The target is a putative pterin-4-alpha-carbinolamine dehydratase from Carnobacteriaceae, possibly just one domain of the protein, and the binder is a 70-residue minibinder. All structures and binding outcomes here come from a model, and none has been measured.

Target sequence: MTDNPKDISKEEIQDKLADLDNWELVEGKKISKSYSFDDFKQALDFTNKVGQVAEDINHHPNIFLTWGKVKITIHTFQTNSLTANDFKLAQKIDQIDSQ

Starting binder: SEEDRFIKVSLELDDLPLDIEFNDAARGLLLEFLKEADKHKDLAETKEGQKELIKKLKAKAAELKARAAQ

Here is the predicted structure of the unmutated complex.
């Protein structure tokens, strides 16, 4: 079971998703979340915080940035799947907006 | 594939999509791109500024893309 890094089971994916704030499973191998903002400047401010989190843990998402919207999509491209690091990144991103 | 090893950033403003990929060796270039965008973010307050911002970010993306191709 631990003979190499591998995909997280569907059951574990659902458990980890339940601990996150409104992330969705995409294609069975990615997680994604969209954010809405009043303008580009606010969307960019959020994107900068995501970039810093990604650098801090050395795990980076795909980022779609447009006027008033950011969409974050995370997977581990080396395995083309989800790993524990993907959920760690999502959890850290959820913390950006905590009070 | 080599393309699957990249971090992708897609920017779309005023019908002008901009897709940027950063490979494993160029991970820090994401922050450089975002830092350039942050430097000029007040430009987004007007339509003329938005066009100038896109021009600046296209130039920066071209620079970063050329580095990532090394």
């Amino acid at each position: 079971m631990t003979d190499n890094p591998k995909d997280i089971s569907k059951e574990e994916i659902q458990d980890k998703l339940a601990d996150l704030d409104n992330w969705e499973l995409v294609e069975g191998k990615k997680i994604s979340k969209s954010y809405s903002f009043d303008d580009f400047k606010q969307a960019l401010d959020f994107t900068n915080k995501v970039g810093q989190v990604a650098e801090d843990i050395n795990h980076h998402p795909n980022i779609f940035l447009t006027w008033g919207k950011v969409k974050i999509t995370i997977h581990t491209f080396q395995t083309n799947s989800l790993t524990a690091n993907d959920f760690k990144l999502a959890q850290k991103i959820d913390q950006i907006d905590s009070q | 594939s080599e393309e699957d090893r990249f971090i992708k950033v897609s920017l779309e403003l005023d019908d002008l999509p901009l897709d940027i990929e950063f490979n494993d060796a160029a991970r820090g270039l994401l922050l450089e791109f975002l830092k350039e965008a942050d430097k000029h973010k007040d430009l987004a307050e007007t339509k003329e500024g938005q066009k100038e911002l896109i021009k600046k970010l296209k130039a920066k993306a071209a620079e970063l893309k050329a580095r990532a191709a090394q």

The site spans a helical face of the target (F40 to E55), a strand (N62 to T66) and the flanking loop residues H60 and W67. The binder's first strand pairs with that target strand through backbone hydrogen bonds, while its first helix lies against the helical face. Each candidate changes the binder and is compared with the baseline, the best design so far.

What does L11I, in the binder's first strand, do to the starting design?

Result: It is predicted to be beneficial and becomes the baseline. Isoleucine packs against target F40 and L65, as leucine does. Binder L30 gains target H60, while binder V9 loses target I63. Isoleucine branches next to the backbone, a shape that favors strands and may explain the gain.

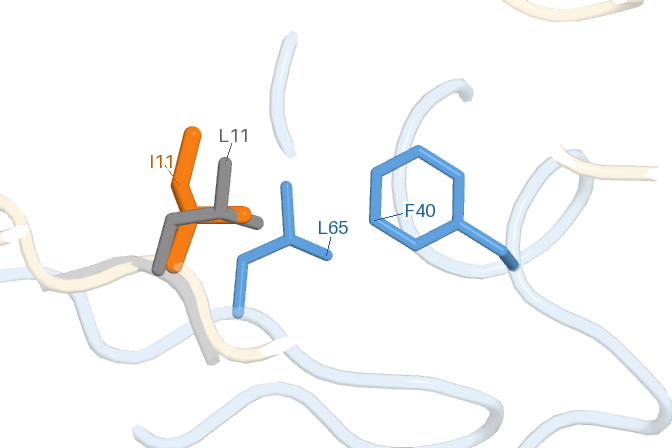
L11I beside target F40 and L65, with the old side chain gray, the new one orange and the target's residues blue. The close-ups each come from a single predicted structure, whose polar contacts are dashed; the discussion ignores those that don't recur across predictions.

How does A44P, in the binder's first helix, fare?

Result: The modelled interface deteriorates sharply. Alanine rests on target F40, whereas proline finds no lasting contact. The pose shifts, binder I11 also leaves F40, and binder E45 loses its salt bridge to target K41. Proline lacks a backbone NH and probably distorts the helix.

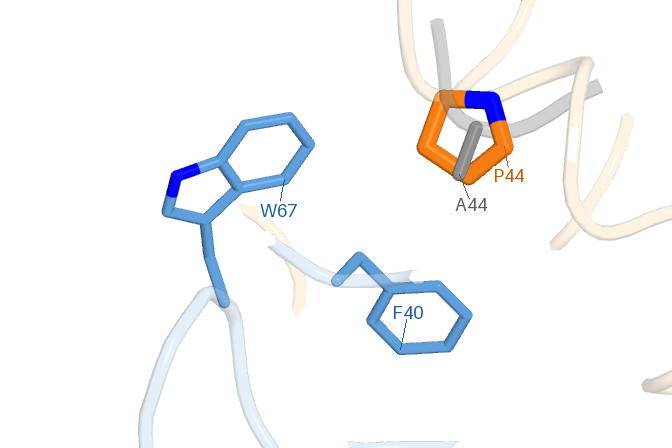
A44P with target F40 and W67.

What follows from D38N in the same helix?

Result: This candidate comes out ahead in the prediction and is the new baseline. The aspartate sits close to target D45, another negative charge. Asparagine, similar in size but neutral, packs against target L44 and N48. Relief of repulsion is the likely reason.

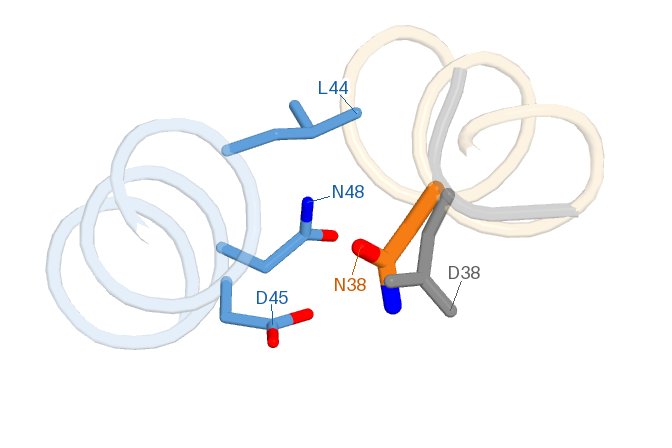
D38N with target L44, D45 and N48.

What is the effect of L13I in the first strand?

Result: It is expected to reduce affinity greatly. Both side chains touch target F40, and the small shifts elsewhere do not explain so large a drop. Branching near the backbone may fit this position poorly.

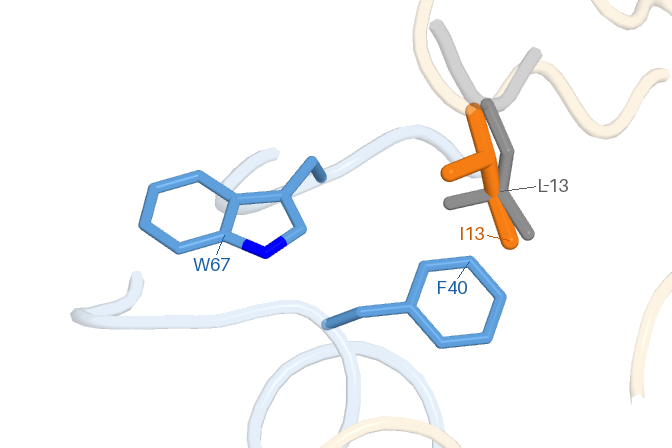
L13I with target F40 and W67.

How does the neighboring strand position respond to E12L?

Result: The change is predicted to impair binding. Leucine keeps the packing on target F64 and the backbone pairing with L65, but touches T66 without the earlier hydrogen bond. Binder L34 and K35 lose backbone hydrogen bonds to target N48, although binder N38 gains a bond to it. The added hydrophobic contact apparently does not compensate.

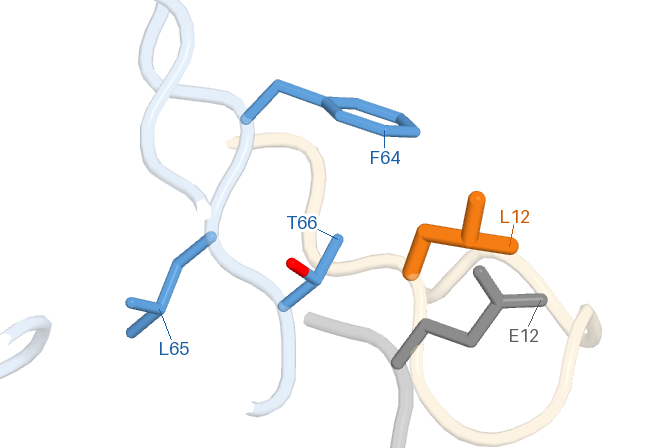
E12L with target F64, L65 and T66.

What happens when I7H and E12A in the strand accompany N38Q in the helix?

Result: The candidate falls behind in the prediction. Binder H7 adds a hydrogen bond to the backbone of target H60 and reaches F77, A12 keeps the glutamate's contacts, and Q38 hydrogen-bonds to target N48. However, binder I11 leaves target F40, and binder L34 and K35 lose their bonds to N48. No single change can be blamed.

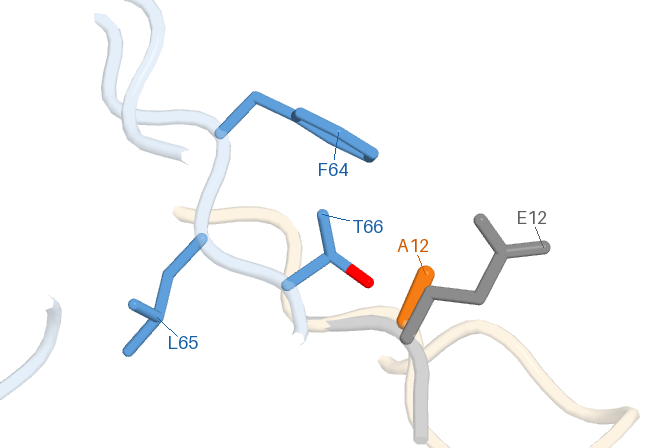
E12A with target F64, L65 and T66.

What do L16E, E45D and K65A, in the second strand, first helix and second helix respectively, do together?

Result: The modelled interface improves, and all three enter the baseline. Binder positions 16 and 65 have no stable target contact before or after. The shorter binder D45 keeps the salt bridge to target K41 but no longer packs against it, and binder L13 now reaches target W67. The credit belongs to the set.

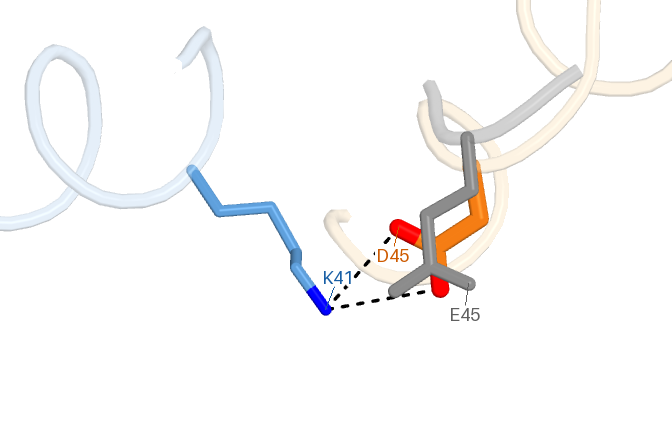
E45D with target K41.

How does V9M in the first strand compare?

Result: It is predicted to be deleterious. Valine only grazes target I63, whereas methionine packs against I63 and L65. Yet binder D4, in the N-terminal loop, loses its salt bridges to target K29 and K30 and its backbone hydrogen bond to H75. These losses may outweigh the extra packing.

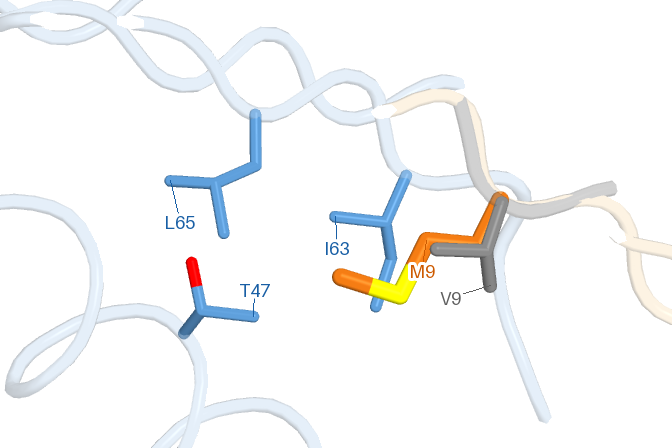
V9M with target T47, I63 and L65.

What does L13I do on the present baseline?

Result: It again comes out behind in the prediction, though less severely. Leucine now touches both target F40 and W67, while isoleucine reaches only F40. A new hydrogen bond from binder E12 to target T66 does not appear to make up for this.

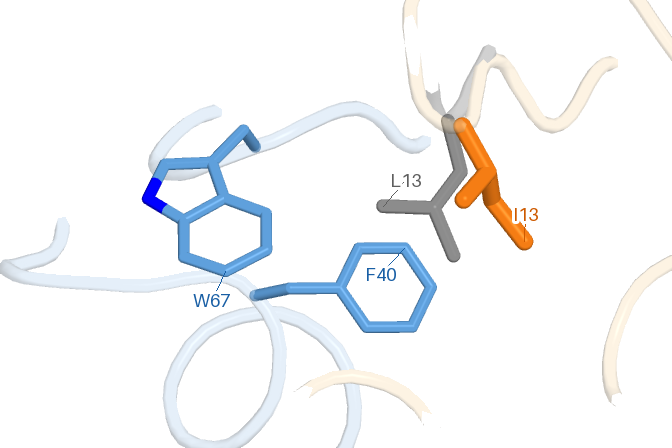
L13I with target F40 and W67.

What is the outcome of I11F in the same strand?

Result: Predicted binding is strongly impaired. Phenylalanine still meets target F40 and L65, but binder D4 loses its links to target K29, K30 and H75. The ring may be too bulky for a space that accepts leucine and suits isoleucine.

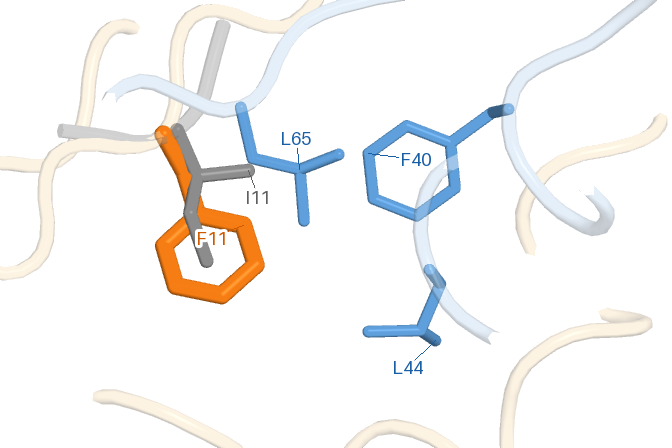
I11F with target F40, L44 and L65.

How do R5M in the N-terminal loop, N38M in the first helix and Q50L in the second fare together?

Result: They are expected to reduce affinity substantially. Binder position 5 goes from packing on target F77 to brushing it, and position 50 loses its faint touch on target W67. Binder M38 keeps target L44 and N48 but also puts a nonpolar group against charged D45. Binder D4 loses target K29 and H75, and binder L13 loses W67. The individual effects cannot be separated.

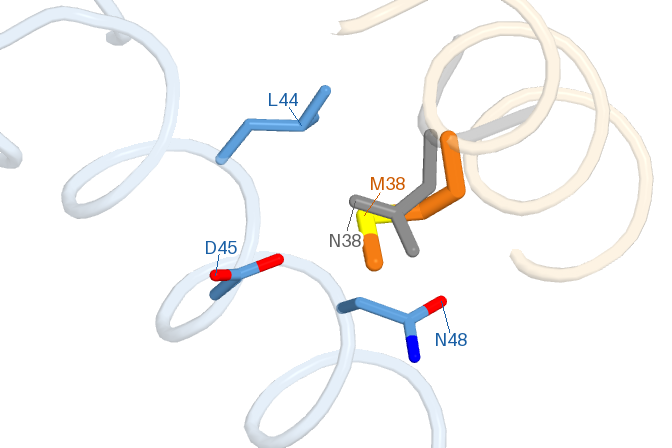
N38M with target L44, D45 and N48.

What comes of K41Q in the first helix?

Result: It is predicted to be neutral, so the baseline stays. Glutamine still packs against the target's own K41 but cannot form the lysine's salt bridge to target D45, and binder L13 slips off target W67. That bridge seems dispensable.

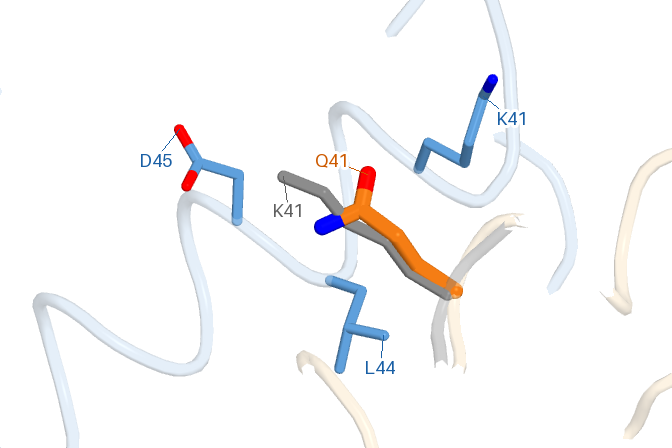
K41Q with target K41, L44 and D45.

What does A44F do further along that helix?

Result: The candidate lands far behind in the prediction. Phenylalanine touches target F40 as alanine does, while binder L13 loses target W67. The ring probably crowds this spot. Together with the proline result, this suggests a need for a small residue that suits a helix.

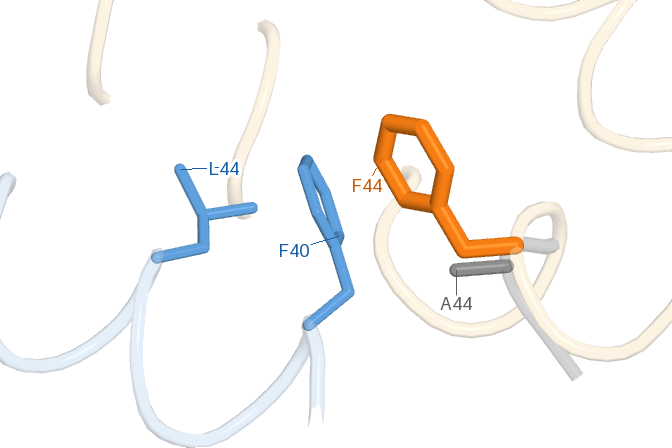
A44F with target F40 and L44.

What happens with L30M, L34Q and K41L, all in the first helix?

Result: The modelled interface deteriorates severely, and the model cannot place the binder reliably, so the new contacts are unknown. In the baseline, binder L30 packs on target H60, L34 meets target T47 and N48, and binder K41 meets target K41 and D45. Making position 34 polar may be costly, but it is not tested alone.

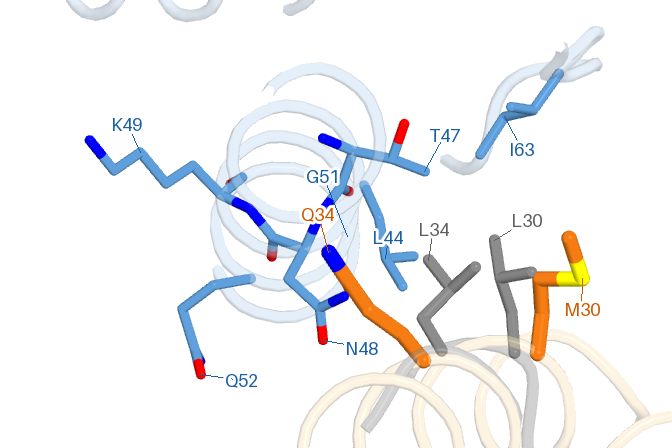
L34Q and L30M laid onto the earlier design's pose, with target residues including T47, N48 and I63.

How does L13V in the first strand perform?

Result: It is predicted to be highly deleterious. Valine keeps target F40 but loses W67. It branches like isoleucine and is smaller still, so it probably cannot fill the space between the rings.

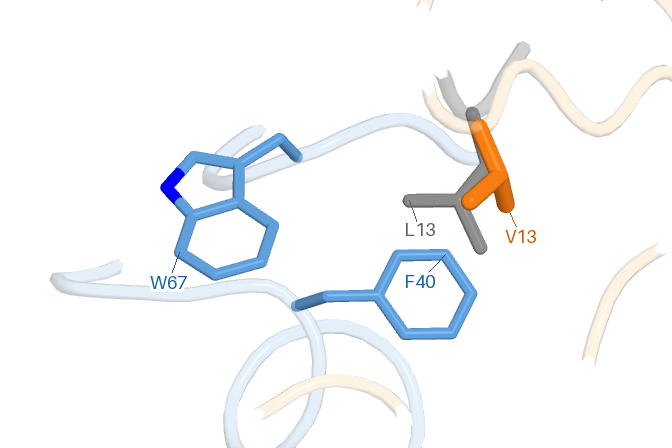
L13V with target F40 and W67.

And L13Y at the same position?

Result: This too is expected to reduce affinity markedly. Tyrosine keeps target W67 but loses F40. Binder A44 and Q50 gain W67, while binder D4 and R27 lose polar contacts with the target. With smaller, larger and differently branched residues all behind, leucine's particular shape seems to matter.

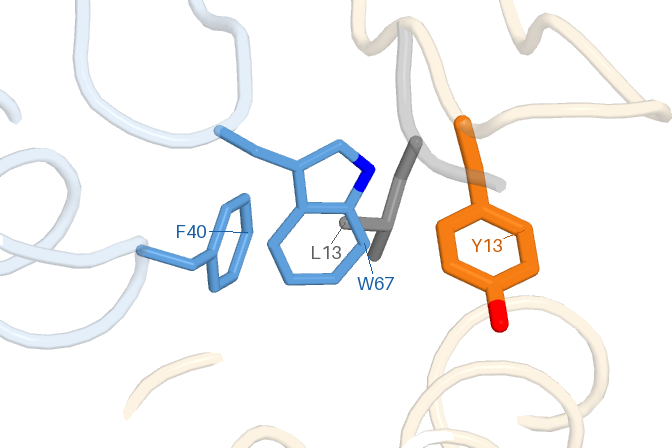
L13Y with target F40 and W67.

What is the effect of F6M in the N-terminal loop?

Result: Predicted binding is essentially unchanged, and the baseline is kept. Either side chain only skims target N62. Binder D4 loses its salt bridges and binder R27 its bond to target H60 with no evident cost, so such losses elsewhere need not be the cause of a drop.

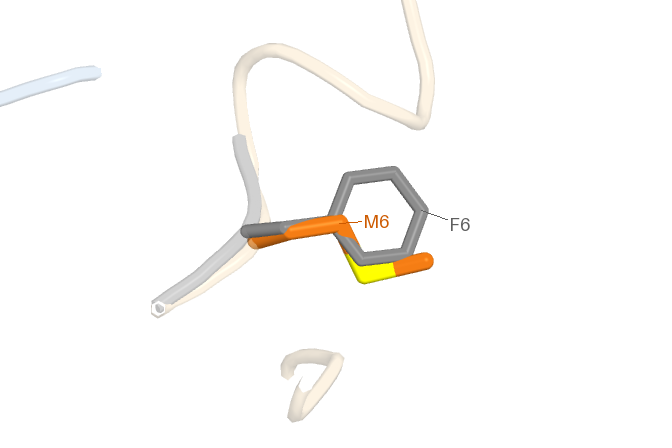
F6M, with no target residue near enough to be drawn.

The best design carries L11I, D38N, L16E, E45D and K65A. It comes out far ahead of the start in the prediction, with a confidently modelled interface.

Final binder: SEEDRFIKVSIELDDEPLDIEFNDAARGLLLEFLKEANKHKDLADTKEGQKELIKKLKAKAAELAARAAQ

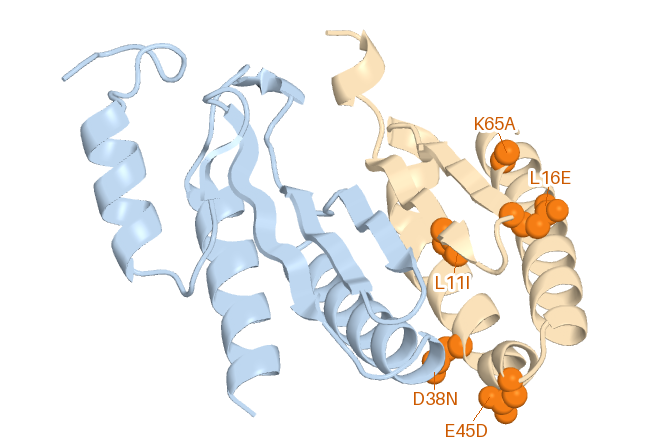
The final complex, with the target pale blue, the binder pale orange and the side chains that differ from the start as orange spheres.

For this target, the predictions favor a binder strand that pairs with target I63 and L65 through the backbone of positions 8, 10 and 12, and closely fitted aliphatic side chains around target F40. These are isoleucine at binder position 11, leucine at 13, where it also meets target W67, and alanine at 44, joined by the untested L53. Valine is preferred to methionine at 9, and glutamate to leucine at 12.

Along the binder helix, the favored design lays L30, L31, L34 and A37 against the target, with neutral asparagine at 38 near target D45 and acidic residues at 42 and 45 facing target K41. Binder positions 6 and 41 tolerate methionine and glutamine respectively. The predictions argue against negative charge at 38, proline at 44, aromatic rings at 11, 13 or 44, and isoleucine or valine at 13.